# Fitting a minibinder to a LysR family regulator

A binder for this site has to cover exposed hydrophobic side chains while accommodating the charged and polar groups around them. Burying nonpolar surface is generally favorable, but burying a polar group without a partner is costly. The target is a LysR family transcriptional regulator from Pseudomonadota, possibly just one domain of it.

Target sequence: MDLKRLKYFCAVVEHGSISKAAQALHISQPPLSKRLQELEEEVGAPLFLRQSGKIEPTPTGFFLYNHAVEVLKNIQNIERETQLFAGRPERSKSG

Starting binder, a 64-residue minibinder: SEEEIRKIIRPKIEKIVDILSRRADNGEPLTKEDRKYINETLNNMSPDERKIALEIQEEIYSAQ

All structures and binding outcomes here are computer predictions, not measurements. Each mutant is built on the best design so far, called the current lead, and compared with it.

## The first and third helices

The L20W mutant is predicted to bind more weakly than the starting design. Binder Leu20, in the first helix, rests against target Pro57 and Phe62. With tryptophan there, no reliable bound arrangement emerges, perhaps because the ring is too bulky for the space.

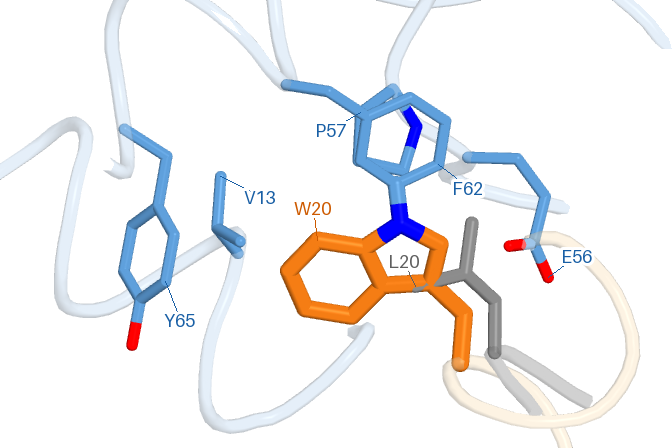
L20W near target Val13, Glu56, Pro57, Phe62 and Tyr65, with the old side chain gray, the new one orange and target residues blue. Each close-up shows one of several predicted models, with close polar atoms joined by dashes; some don't hold up in repeat predictions, and the text doesn't count them.

With L20W/L54E, engagement with the target likely fades sharply. Binder Leu54, in the third helix, lies against target Leu49, Thr58 and Pro59, so this pair alters two hydrophobic contact points. The model cannot place the mutant confidently, which leaves the glutamate's role unclear.

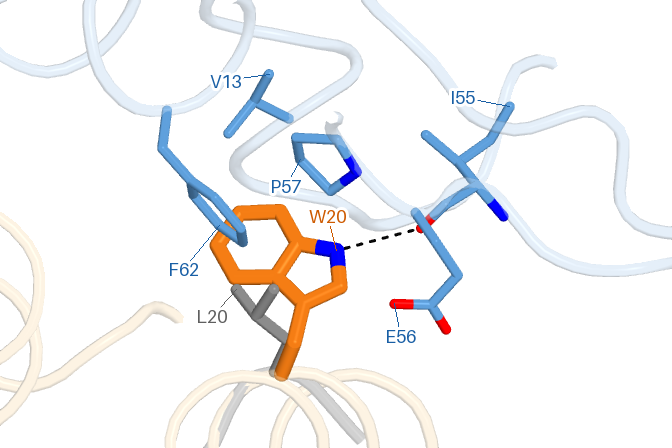
The L20W change of this pair, with target Val13, Ile55, Glu56, Pro57 and Phe62.

The predicted bottom line on Q57A is much poorer binding. Binder Gln57 packs against target Leu49 and hydrogen-bonds to the backbone of target Pro57. Alanine has neither the reach nor the amide, and the docking becomes uncertain, suggesting that this glutamine anchors the third helix.

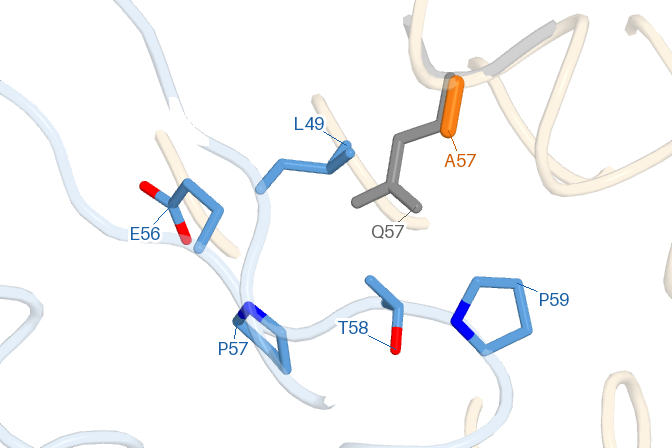
Q57A laid onto the earlier design's pose, with target Leu49, Glu56, Pro57, Thr58 and Pro59.

Against the current lead, V17R likely loses on binding. Binder Val17, in the first helix, has no consistent contact with the target, and the arginine mutant has no dependable pose. The contacts do not explain this loss.

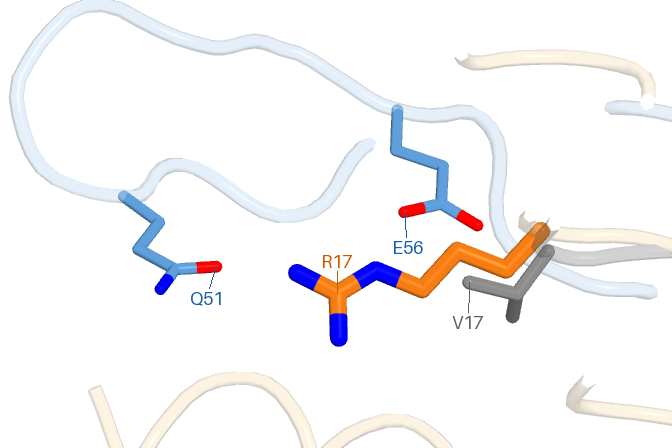
V17R with target Gln51 and Glu56.

Applied to the current lead, A24V/L54E is predicted to favor binding, and both changes carry forward. Binder Val24, like the alanine before it, only grazes the target around His15 and Glu56. Binder Glu54 keeps the leucine's contacts with target Leu49, Thr58 and Pro59, plausibly through the hydrocarbon part of its side chain. Binder Ser62 gains a hydrogen bond to target Gln51, while binder Asn39 loses one to target Asn66. Neither change is tested alone, so the credit cannot be assigned.

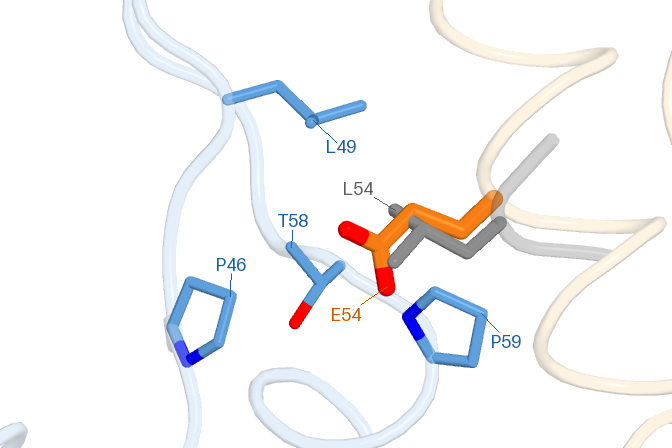
L54E with target Pro46, Leu49, Thr58 and Pro59.

## The second helix and its neighbors

The R35F/E58H mutant is expected to bind far more weakly than the current lead. Binder Arg35, in the second helix, lies on target Phe62 and Tyr65 and hydrogen-bonds to target Asn66. Phenylalanine keeps the packing and removes a like charge near target Lys73, but gives up that bond, although binder Asn39 regains its own.

In the third helix, binder His58 hydrogen-bonds to target Gln51 but lacks the glutamate's packing on target Leu49 and Gln51. Binder Leu20 also slips off target Phe62, and binder Glu54 off target Leu49. The thinner cover over these hydrophobic residues may explain the result.

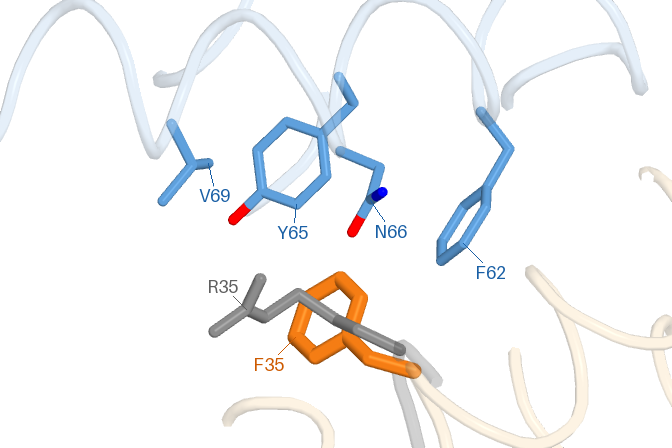
R35F with target Phe62, Tyr65, Asn66 and Val69.

With L42E/E54S, engagement likely falls steeply. Binder Leu42, in the second helix, covers target Pro59 and Phe62, an unwelcoming surface for a carboxylate. Serine at binder position 54 may also be too short to span target Leu49, Thr58 and Pro59. No convincing complex emerges, and either change could be responsible.

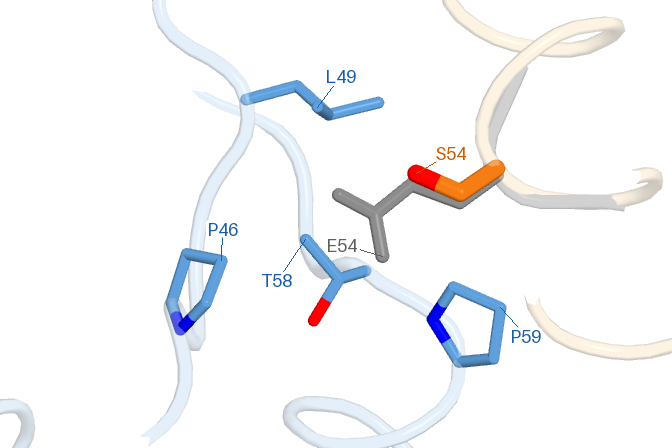
E54S laid onto the earlier design's pose, with target Pro46, Leu49, Thr58 and Pro59.

For L42Y, the predicted result is improved binding, and this mutant becomes the current lead. Binder Tyr42 covers the same target residues, Pro59 and Phe62, and its flat aromatic face probably suits their rings better. Binder Arg50 now also meets target Pro59, and binder Glu58 gains a hydrogen bond to the backbone of target Arg50, although binder Ser62 loses its bond to target Gln51. Because this is a single change, the gain belongs to the tyrosine, whether directly or through these adjustments.

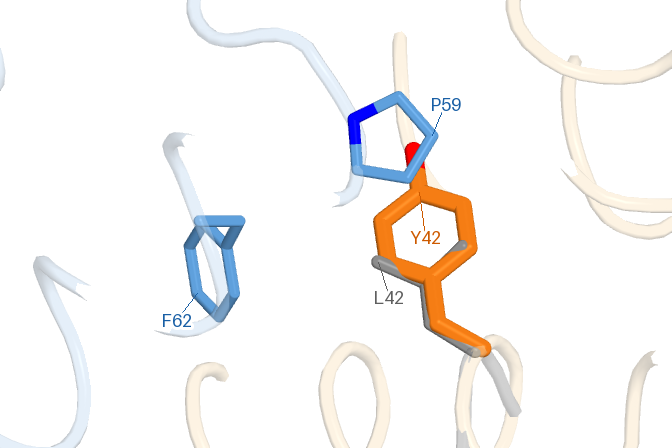
L42Y with target Pro59 and Phe62.

Against the current lead, V24M/R50K likely loses by a wide margin. Binder Met24 settles on target Gly16, which valine only brushes, and binder Lys50 touches target Pro59 as the arginine does. These contacts give no clear reason for the drop.

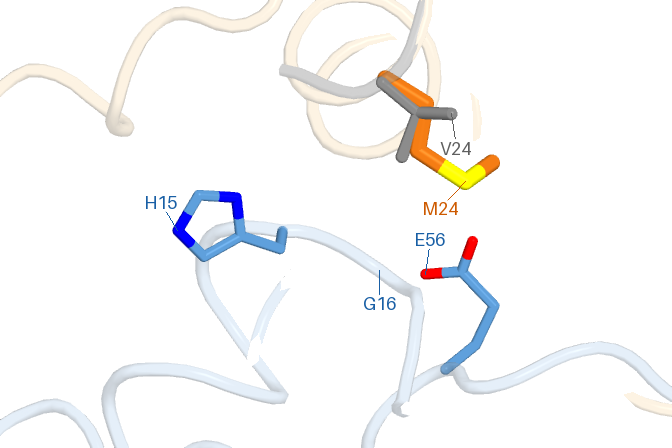
V24M with target His15, Gly16 and Glu56.

## The target's strands and the adjoining helix

Applied to the current lead, E54D/E58D is expected to disfavor binding strongly. Binder Glu54 packs against target Thr58 and Pro59. Binder Glu58 lies on target Leu49 and Gln51 and hydrogen-bonds to the backbone from target Arg50 to Ser52. Aspartate keeps the charge but is one methylene shorter, and the pose becomes unreliable, suggesting that reach matters at one or both positions.

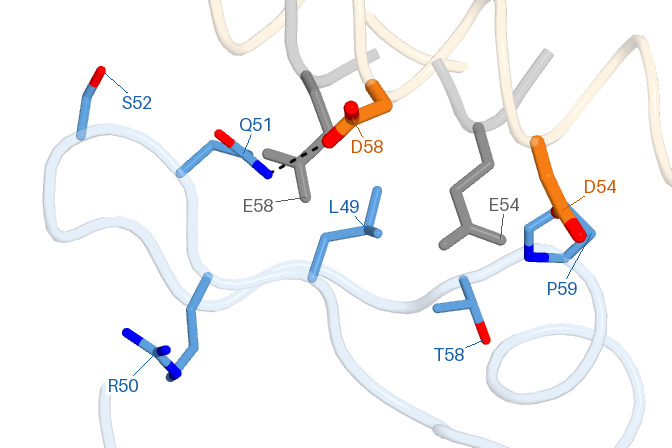
E54D/E58D with target Leu49, Arg50, Gln51, Ser52, Thr58 and Pro59.

The Y42M/Y61H mutant is predicted to bind much more weakly than the current lead. Methionine removes the aromatic ring over target Pro59 and Phe62. Histidine puts a smaller, more polar ring in place of binder Tyr61, which extends from the third helix across target Leu49, Ser52, Lys54 and Glu56. The model finds no secure placement, and the two effects cannot be separated.

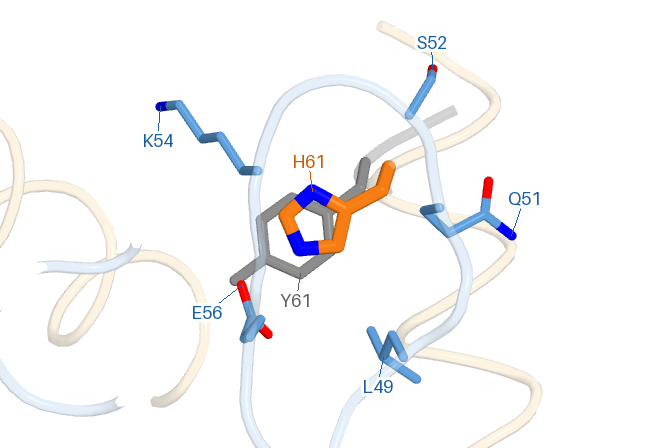
Y61H with target Leu49, Gln51, Ser52, Lys54 and Glu56.

With L20F/Y42L, engagement likely weakens greatly. Binder Leu20 and Tyr42 both contact target Phe62, and exchanging their aliphatic and aromatic characters leaves no trustworthy pose. Restoring binder Leu42 gives back an earlier predicted gain, but that leucine supports a defined complex in previous leads. Suspicion therefore also falls on the ring at binder position 20.

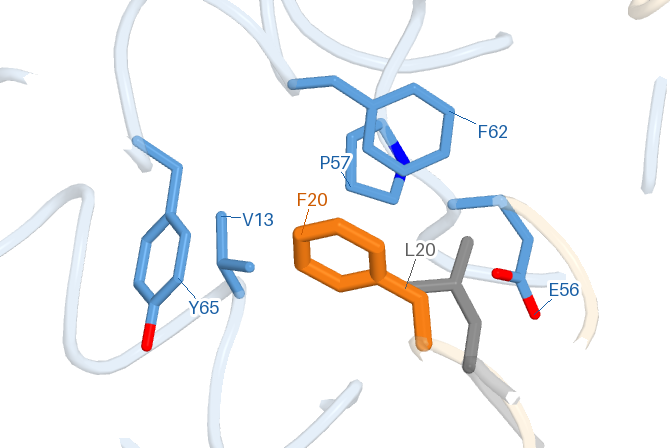
L20F with target Val13, Glu56, Pro57, Phe62 and Tyr65.

The predicted verdict on N39G/E58K is improved binding, and both changes join the current lead. In the second helix, binder Gly39 gives up the asparagine's packing on target Asn66 and only skims the surface. Binder Arg35 now hydrogen-bonds to Asn66 through a backbone contact instead, perhaps helped by the extra room.

Binder Lys58 loses the glutamate's backbone hydrogen bonds but stays on target Leu49, and binder Ser62 regains its bond to target Gln51. Since the charge can be reversed, a long side chain over Leu49 may matter more than an acid, though the glycine could be masking a cost.

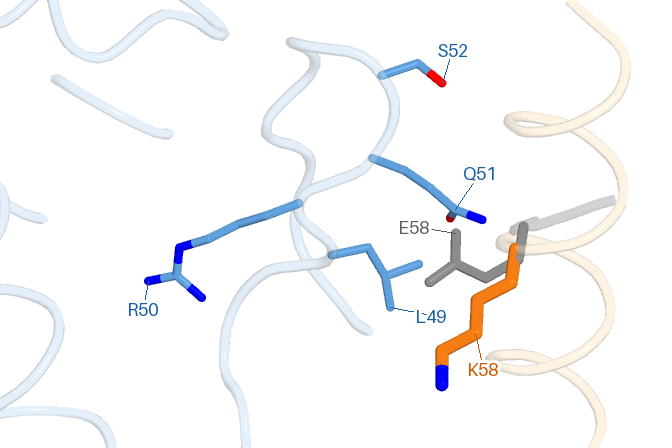
E58K with target Leu49, Arg50, Gln51 and Ser52.

## Around target Gln51 and Glu56

Against the current lead, V17R/S62A likely loses on binding. Binder Arg17 makes only glancing contact with target Glu56, and binder Ala62 lacks the hydroxyl that bonds to target Gln51. Binder Arg23 loses its salt bridge to target Glu56 and packs on target Glu14. Binder Leu20 and Glu54 also lose touch with target Phe62 and Leu49, respectively. V17R is unfavorable alone in the starting design, so the serine's share is uncertain.

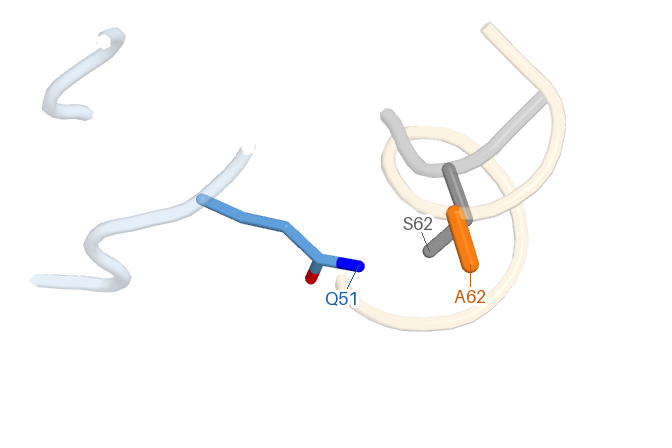
S62A with target Gln51.

Applied to the current lead, Y61V is predicted to disfavor binding heavily. Binder Tyr61 spans target Leu49 and Glu56, whereas the short, branched valine reaches only target Gln51. Binder Leu20 picks up contact with target Glu56, and binder Arg23 again trades its salt bridge for packing on target Glu14. The tyrosine appears both to cover the strands and to keep neighboring interactions aligned.

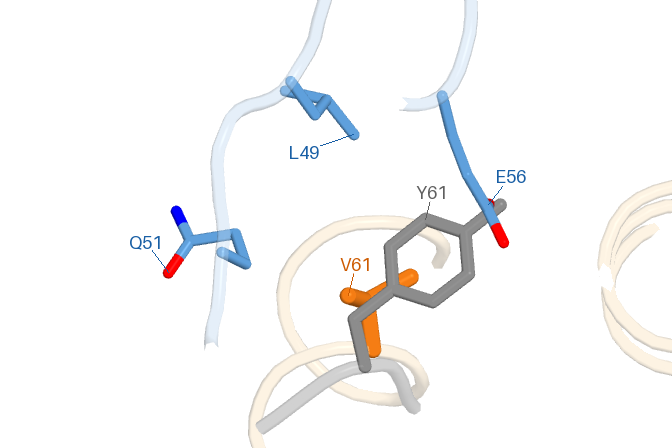
Y61V with target Leu49, Gln51 and Glu56.

The L20W mutant of the current lead is predicted to show far weaker binding. This time the tryptophan has a defined position, keeping target Pro57 and Phe62, adding target Val13, Gly16 and Glu56, and hydrogen-bonding to Glu56, as binder Tyr61 now does too. However, binder Arg23 loses its salt bridge and binder Arg35 leaves target Phe62. The large ring seems to gain contacts at its neighbors' expense.

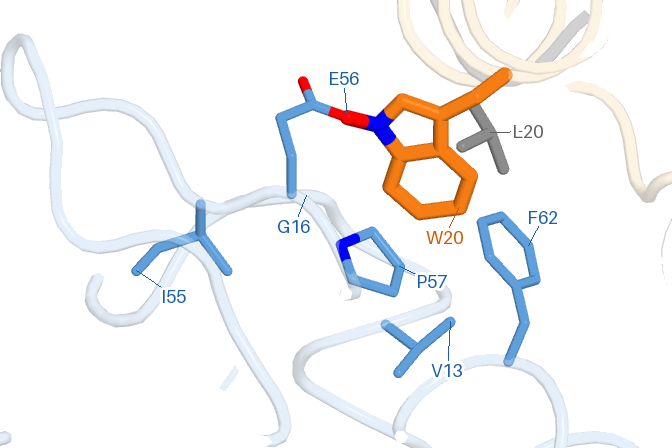
L20W with target Val13, Gly16, Ile55, Glu56, Pro57 and Phe62.

## What this target wants

The best design overall carries A24V/N39G/L42Y/L54E/E58K. It has a confidently modelled interface and is predicted to bind far better than the starting design.

Final sequence: SEEEIRKIIRPKIEKIVDILSRRVDNGEPLTKEDRKYIGETYNNMSPDERKIAEEIQKEIYSAQ

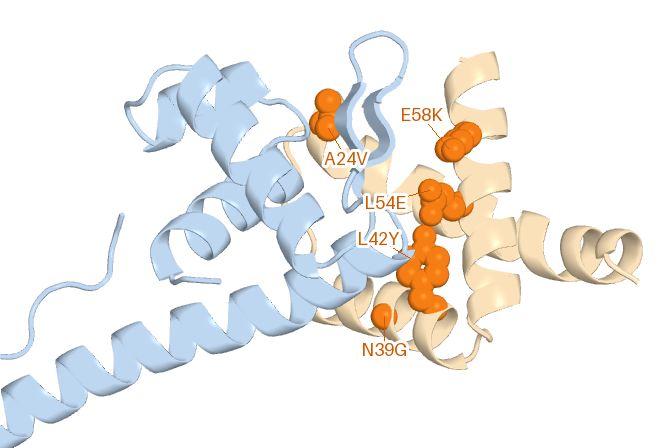
The final complex, with the target pale blue, the binder pale orange and side chains that differ from the start as orange spheres.

The predictions favor thorough cover of target Phe62 and Pro59. Binder Leu20, Leu30, Arg35, Ile38 and Tyr42 surround Phe62, with leucine preferred at position 20 and tyrosine at position 42. Binder Tyr42, Arg50 and Glu54 cover Pro59.

Over target Leu49, they favor side chains with reach: binder Glu54, Gln57, Lys58 and Tyr61. The glutamine's hydrogen bond to the backbone of target Pro57 and the tyrosine's broad ring have the clearest support. The salt bridge from binder Arg23 to target Glu56 also looks worth preserving, as several weaker-ranked mutants lose it.

On the binder, the predictions argue against aromatic rings at position 20, arginine at 17, and small replacements at 57 or 61. With less certainty, because the evidence comes from paired changes, they also discourage a carboxylate at 42 and short side chains at 54 or 58.